# Tuning a minibinder against a reverse transcriptase domain-containing protein

The target is a reverse transcriptase domain-containing protein from Tetrapoda.

Target sequence: MLHMPSLDITTSTESPNEAASTGRRKAREFNFEKWNARITDLRKQVEELFEIKYAQAIKAKGPVSVPYPLFQSHVEDLYVEGLPEGIPFRRPSTYGIPRLERILLAKERIRFVIKK

Starting binder: PMEVLKNMEKQAEDLEKADADALEDIESLMKDFSKMKNMYVFSEKEQKMAKKVEKKMKRAYRKLERKRNS

This is the structural model for those sequences.
Amino acid sequence: MLHMPSLDITTSTESPNEAASTGRRKAREFNFEKWNARITDLRKQVEELFEIKYAQAIKAKGPVSVPYPLFQSHVEDLYVEGLPEGIPFRRPSTYGIPRLERILLAKERIRFVIKK
Amino acid sequence: PMEVLKNMEKQAEDLEKADADALEDIESLMKDFSKMKNMYVFSEKEQKMAKKVEKKMKRAYRKLERKRNS
Repeated sequence: MLHMPSLDITTSTESPNEAASTGRRKAREFNFEKWNARITDLRKQVEELFEIKYAQAIKAKGPVSVPYPLFQSHVEDLYVEGLPEGIPFRRPSTYGIPRLERILLAKERIRFVIKK
Repeated sequence: PMEVLKNMEKQAEDLEKADADALEDIESLMKDFSKMKNMYVFSEKEQKMAKKVEKKMKRAYRKLERKRNS
């Protein structure tokens, strides 16, 4: 026999399906919302950090969008210092939560370097 | 939940284009997706999106693993 029929547990009271479904849905929505809020907030903070540090390096008046493709193609002239060990410079949307958190902990060390 | 799935889809798409050093990030994303999939009962529309996201995560993982091994 490749399987056994399971014995049904017949303990049932009022309307467990309706109450249980409502409770599970509410709890699951909270967990999804908490995760999404956390990663969205972390990404936003790192994006803002990079924009501020880049703007400082080019001496702009305010935050400026980081030209990530240029940092991929001109690595000798455009790079970032101060990132935690083992974390490559990439668009923040590609980092997991652990890397996002480590970057923020090191924010005072992060500098964009632009050479001629 | 659809917002979350779209967020995960975008991250998987971006990771597919990254270098092998993104394996840690795609593995982290796949673990989070699995936890959430196990904790939530998806509607029919959400199930279709979840399957799409999972397929993209697996594709990104294979590409990044191949880059590491080449």

All structures and binding effects described here are predicted by computer rather than measured in a laboratory.

## Trial 1: V4→L and D21→E

Binder V4, in helix 1, rests against target F32, W35 and N36. Binder D21, in helix 2, touches target P88, forms a salt bridge with R90 and hydrogen-bonds to R99 through its own backbone. Lengthening both is predicted to be harmful, so the starting design remains the incumbent. No reliable binding pose emerges, and either change could be responsible.

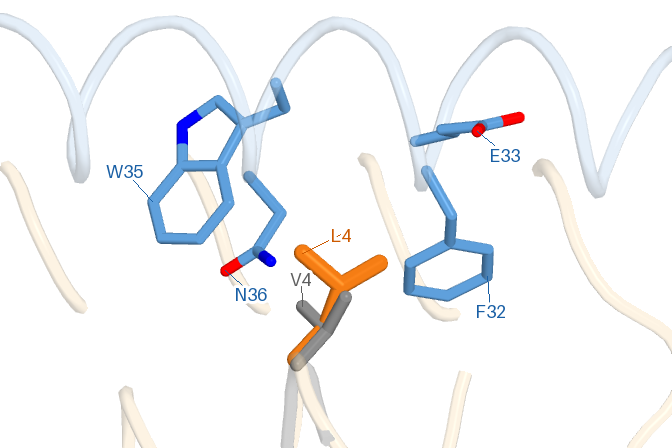
V4→L overlaid on the earlier pose, with the old side chain gray, the new one orange and target F32, E33, W35 and N36 blue. Only one of the repeated predictions is pictured each time, with dashes for its possible hydrogen bonds; the text follows the consensus of the predictions, so the two can differ.

## Trial 2: M36→V

Binder M36, in helix 2, lies against the aromatic target residues F32 and W35. Valine here is predicted to be harmful. The variant's placement is uncertain, but methionine's flexible, unbranched chain may fit these rings in a way valine cannot.

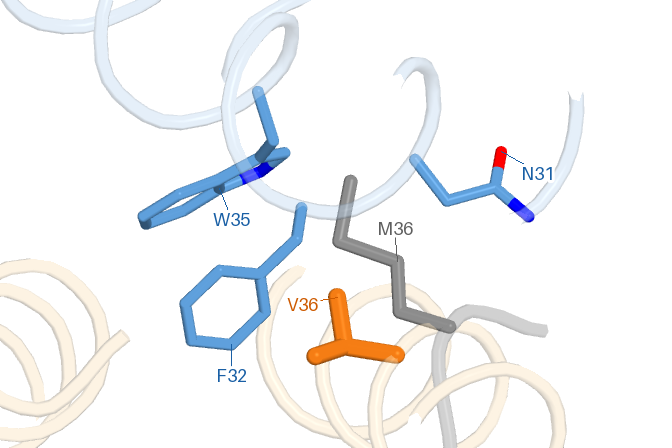
M36→V beside target N31, F32 and W35.

## Trial 3: M36→F and Y40→F

Phenylalanine replaces both binder M36, which contacts target F32 and W35, and binder Y40, a loop residue against target R28 and F32. The prediction is that the pair is harmful. A rigid ring may fit poorly at 36, though there is no dependable pose and neither change is isolated.

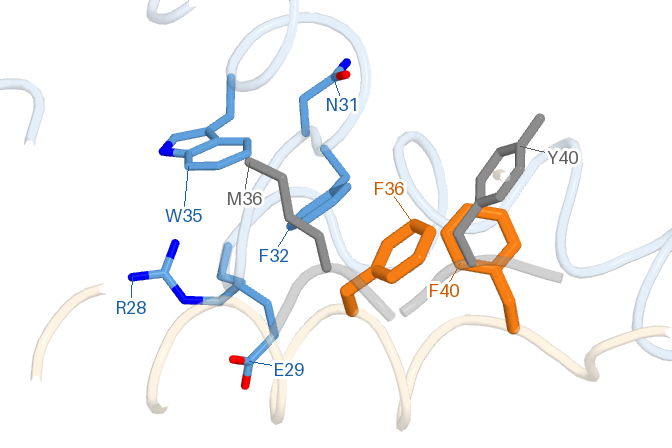
M36→F and Y40→F with target R28, E29, N31, F32 and W35.

## Trial 4: N7→D and Y40→R

Binder N7, in helix 1, hydrogen-bonds to target N36 and R43, while binder Y40 leans on target R28 and F32. Putting charges at both positions is predicted to be harmful, and the pose becomes uncertain. One possible cost is that aspartate lacks asparagine's side-chain hydrogen-bond donor.

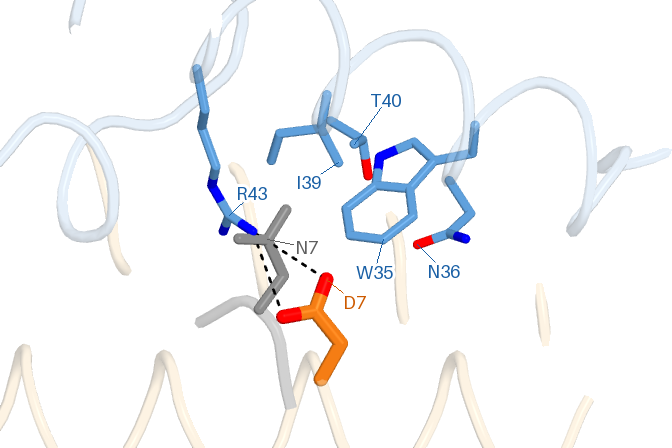
N7→D among target W35, N36, I39, T40 and R43.

## Trial 5: Y40→R

Now only binder Y40, the neighbor of target R28 and F32, changes. This is predicted to be harmless but brings no clear gain, so the incumbent keeps tyrosine. Arginine still lies against target F32 while losing R28, which suggests that the R28 contact is dispensable. It also points to N7→D, alone or in combination, as the problem in trial 4.

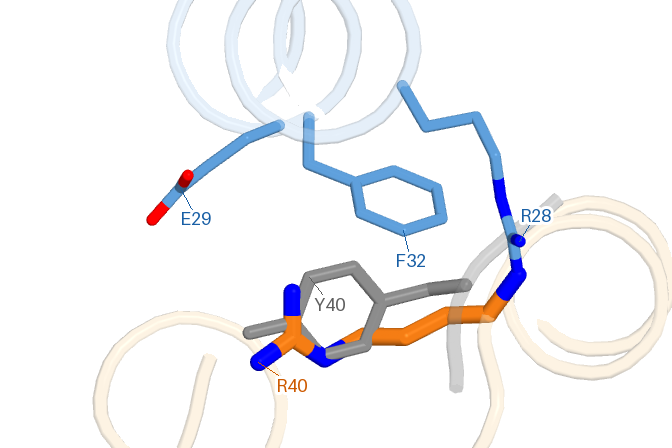
Y40→R near target R28, E29 and F32.

## Trial 6: D25→H

Binder D25, in helix 2, forms salt bridges with target R90 and R99, sits against Y95 and R99, and hydrogen-bonds to the G96 backbone. Histidine is predicted to be harmful and yields no trustworthy pose. A bulkier, mostly neutral ring probably cannot replace a carboxylate between positively charged arginines.

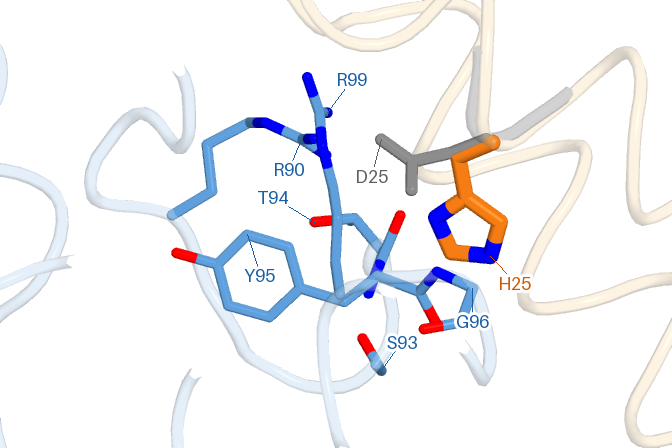
D25→H overlaid on the earlier pose, with target residues including R90, Y95, G96 and R99.

## Trial 7: A22→W and V41→D

Binder A22, in helix 2, only grazes target R90 and R99, and binder V41, in a loop, just reaches target R28. Together the changes are predicted to be harmful. With no credible pose, contacts cannot tell us whether the added bulk or the added charge is at fault.

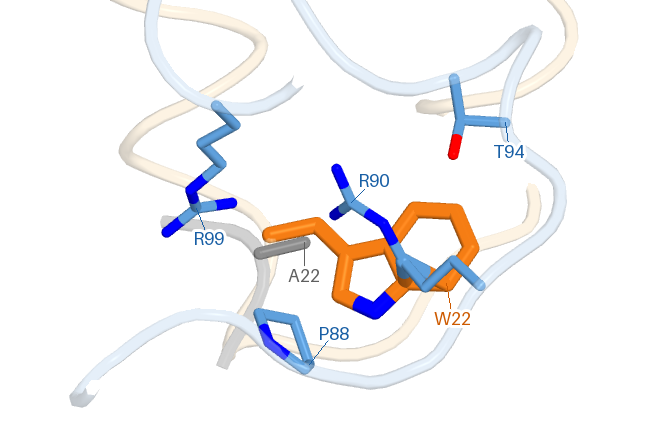
A22→W near target P88, R90, T94 and R99.

## Trial 8: V4→L

This trial isolates the change at binder V4, which nestles against target F32, W35 and N36. Leucine alone is predicted to be harmful, again without a settled pose. Its longer reach may crowd the target helix. That could account for trial 1, leaving the effect of D21→E unknown.

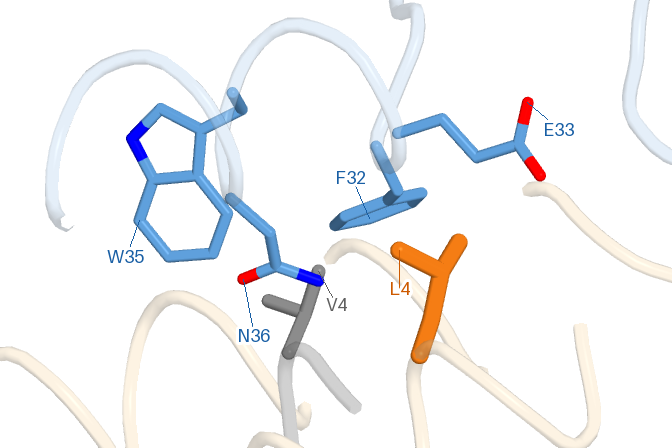
V4→L beside target F32, E33, W35 and N36.

## Trial 9: N7→L

Binder N7, the hydrogen-bond partner of target N36 and R43, becomes a hydrophobic residue of similar size. The predicted effect is harmful. The new contacts are uncertain, but leucine's side chain cannot hydrogen-bond, and together with trial 4 this suggests a preference for a neutral polar group.

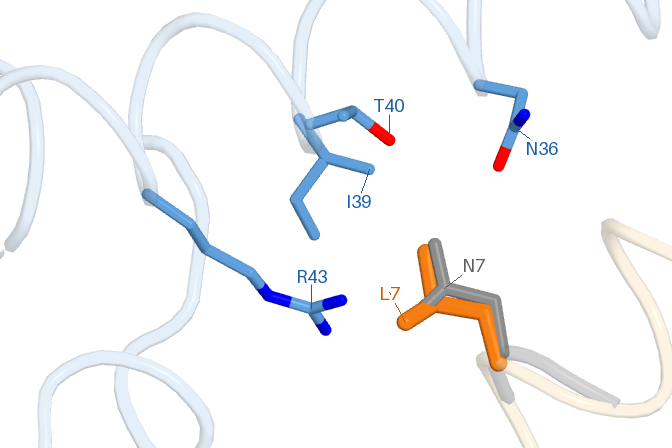
N7→L overlaid on the earlier pose, with target N36, I39, T40 and R43.

## Trial 10: M36→W

Tryptophan goes in where binder M36 meets target F32 and W35. It is predicted to be harmful, and the binder cannot be placed with confidence. Aromatic neighbors do not guarantee stacking, since a large, stiff ring needs room and a suitable angle, which may be missing here.

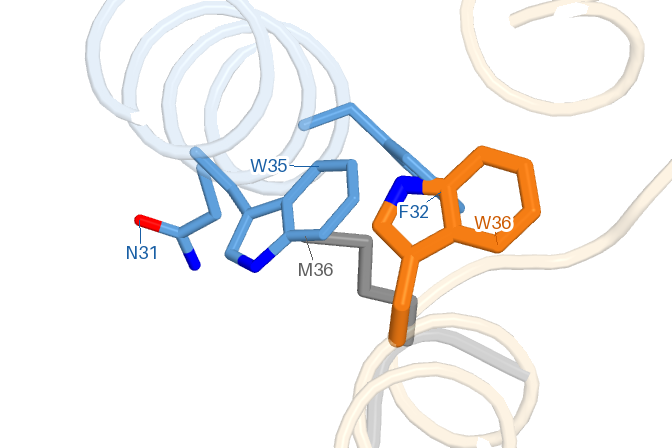
M36→W overlaid on the earlier pose, with target N31, F32 and W35.

## Trial 11: M8→L

Binder M8, in helix 1, presses against target W35. Swapping it for leucine is predicted to be harmful. No firm pose is available, but as both residues are hydrophobic, the likely issue is leucine's branching or shorter reach.

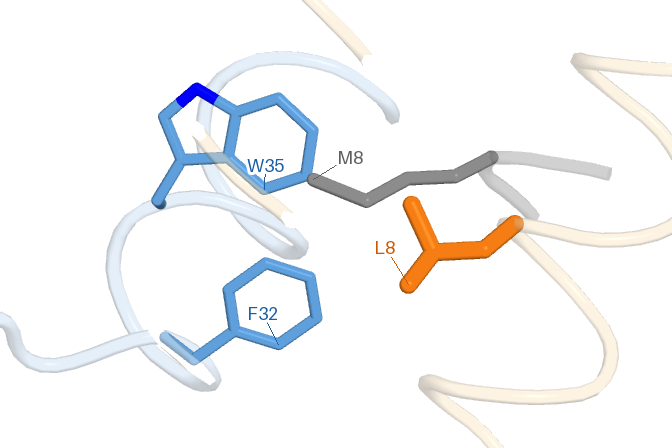
M8→L next to target F32 and W35.

## Trial 12: M36→L

The same swap is made at binder M36, against target F32 and W35. It too is predicted to be harmful, with the pose unresolved. Smaller, larger and similarly sized replacements have each fared worse, which suggests that methionine's slender, adaptable shape matters.

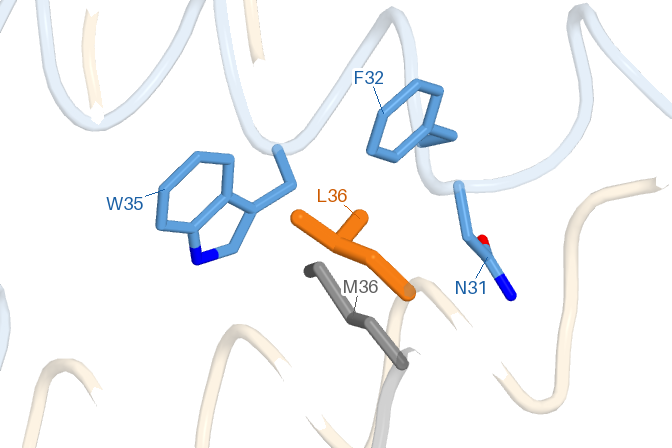
M36→L beside target N31, F32 and W35.

## Trial 13: Q11→E and M36→W

Binder Q11, in helix 1, hydrogen-bonds to target R43 and the Y95 backbone, while binder M36 contacts target F32 and W35. Changing both is predicted to be harmful and gives no convincing pose. M36→W was already unfavorable alone, so this says little about glutamate at 11.

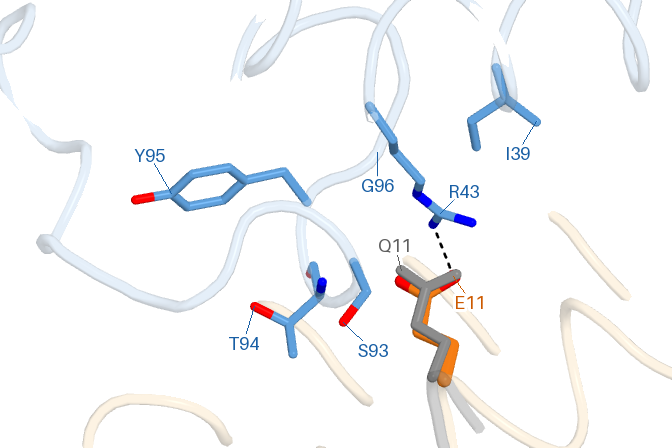
Q11→E with target I39, R43 and S93 through G96.

## Trial 14: A18→M

Binder A18, in the loop between helices 1 and 2, only brushes target R90. Methionine is predicted to be very helpful, and this variant becomes the incumbent.

Binder M18 settles against target R90 and T94, although binder D21 loses its salt bridge to target R90. The longer side chain probably covers surface that alanine could not reach. Arginine's carbon stem and threonine's methyl group both offer nonpolar contact, even though the residues are polar.

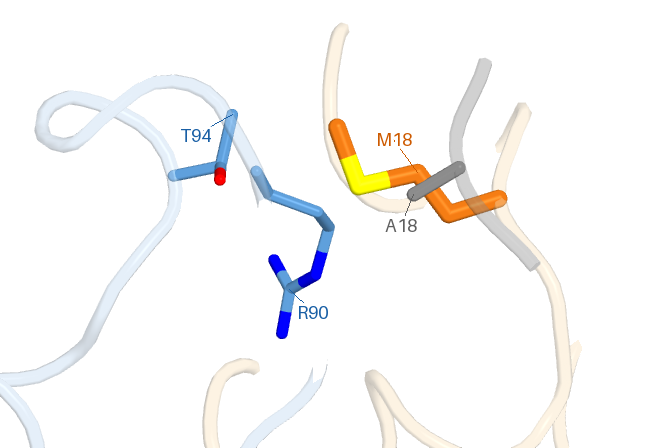
A18→M with target R90 and T94.

## Trial 15: V4→T and D14→E

Both changes fall in helix 1 of the M18 incumbent. Binder V4 contacts target F32, W35 and N36, whereas binder D14 hardly reaches target T94. The pair is predicted to be helpful, and both are carried forward.

Binder T4 keeps valine's packing and adds a hydrogen bond to the target F32 backbone, while binder E14 only skims target S93 and T94. Binder S28 now meets target P98. On the other hand, binder P1 loses contact with target F32, and binder N7 and Q11 lose their hydrogen bonds to target R43 and the Y95 backbone, respectively. Threonine's valine-like shape plus a hydroxyl is a plausible explanation, but the credit cannot be divided between the changes.

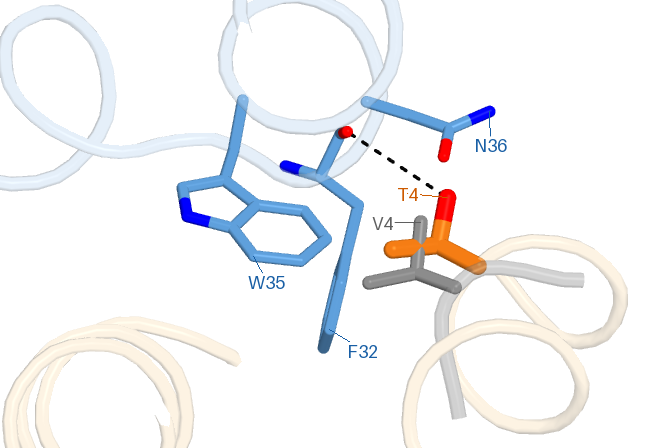
V4→T against target F32, W35 and N36.

## Trial 16: Q11→F

In the incumbent, binder Q11 lies against target R43 and hydrogen-bonds to it. Phenylalanine is predicted to be very helpful and joins the incumbent.

The pose shifts, with binder F11 lying on target T94, Y95 and G96. Binder P1 and M8 gain contact with target F32, and binder M36 with target N31. Burying the ring probably outweighs the lost hydrogen bond, and the repositioning may contribute as well.

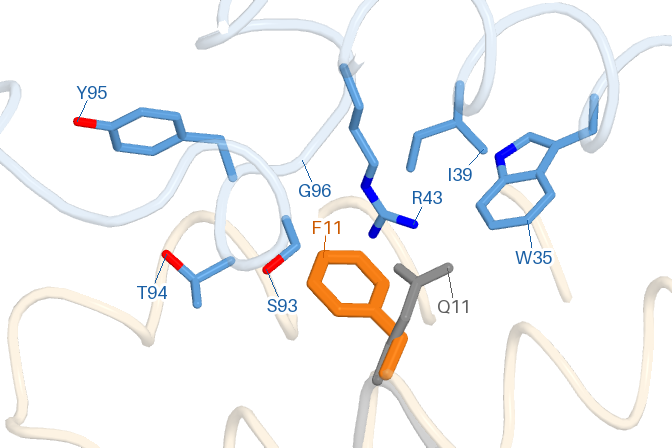
Q11→F among target W35, I39, R43 and S93 through G96.

## Trial 17: T4→I and S28→E

Binder T4 touches target F32, W35 and N36 and hydrogen-bonds to the F32 backbone. Binder S28, in helix 2, sits against target P98. This combination is predicted to be very harmful, so the incumbent stands.

Both new side chains keep the same packing partners, but the hydrogen bond disappears. Binder L5 and M8 also lose target F32, and binder L15 loses target T94. Extra bulk at either site may loosen helix 1, though neither change is tested alone.

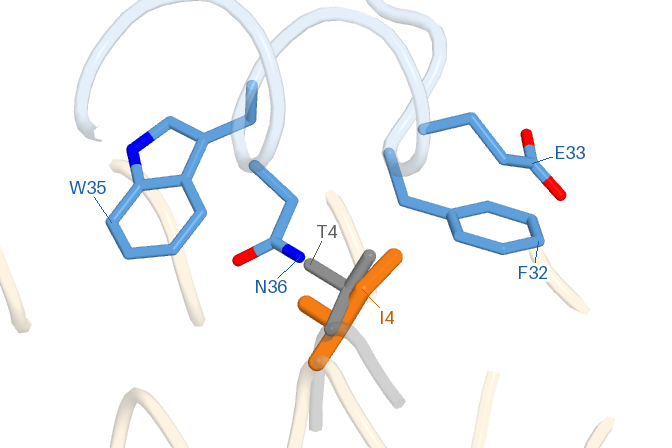
T4→I beside target F32, E33, W35 and N36.

## Trial 18: D32→G

Binder D32, in helix 2, both rests on target W35 and hydrogen-bonds to it. Removing its side chain is predicted to be very harmful, and the change is dropped.

Glycine makes only glancing contact with target F30. The pose shifts, separating binder P1, L15 and M36 from target F32, T94 and N31, respectively. The carboxylate probably anchors the binder through tryptophan's ring NH, and glycine may also destabilize the helix.

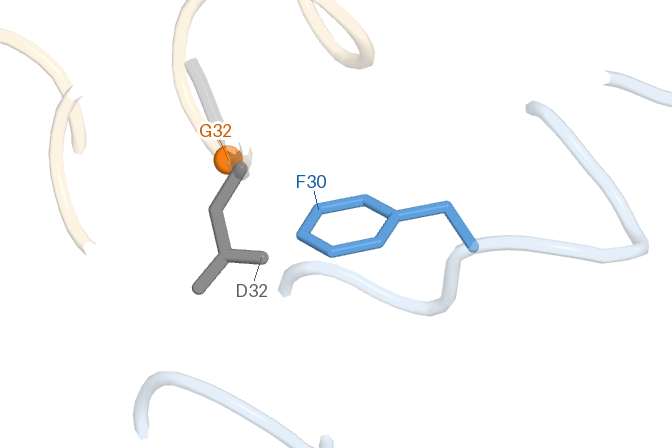
D32→G near target F30, with the old binder overlaid on the new pose.

## What this target wants from a binder

The best design comes from trial 16. It carries V4→T, Q11→F, D14→E and A18→M, and is predicted to bind far better than the start, with a confidently modelled interface.

Final binder: PMETLKNMEKFAEELEKMDADALEDIESLMKDFSKMKNMYVFSEKEQKMAKKVEKKMKRAYRKLERKRNS

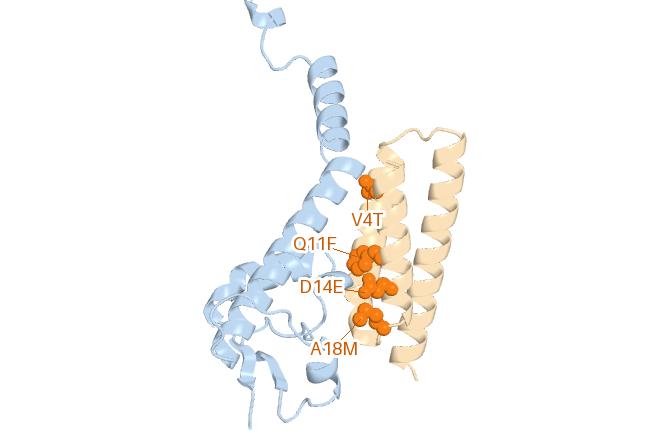
The final complex, with the target pale blue, the binder pale orange and the side chains changed from the start as orange spheres.

Around target F32 and W35, the predictions favor closely fitted side chains: flexible methionines at binder positions 8 and 36, a compact residue such as threonine at 4, and a hydrogen-bonding aspartate at 32. Asparagine at binder position 7 supplies a polar partner for target N36, while position 40 accepts tyrosine or arginine.

Along target R90 to R99, they favor hydrophobic contact alongside acidic residues. The clearest predicted gains come from binder M18 on target R90 and T94, and binder F11 on target T94 through G96. In the final model, binder D21 again pairs with target R90, binder E24 with target R99 and R102, and binder D25 with target R90 and R99.

The predictions argue against leucine at binder positions 4, 7 or 8, other hydrophobic residues in place of M36, and removing the carboxylates at 25 or 32. Even conservative-looking swaps can be costly where a side chain already fits.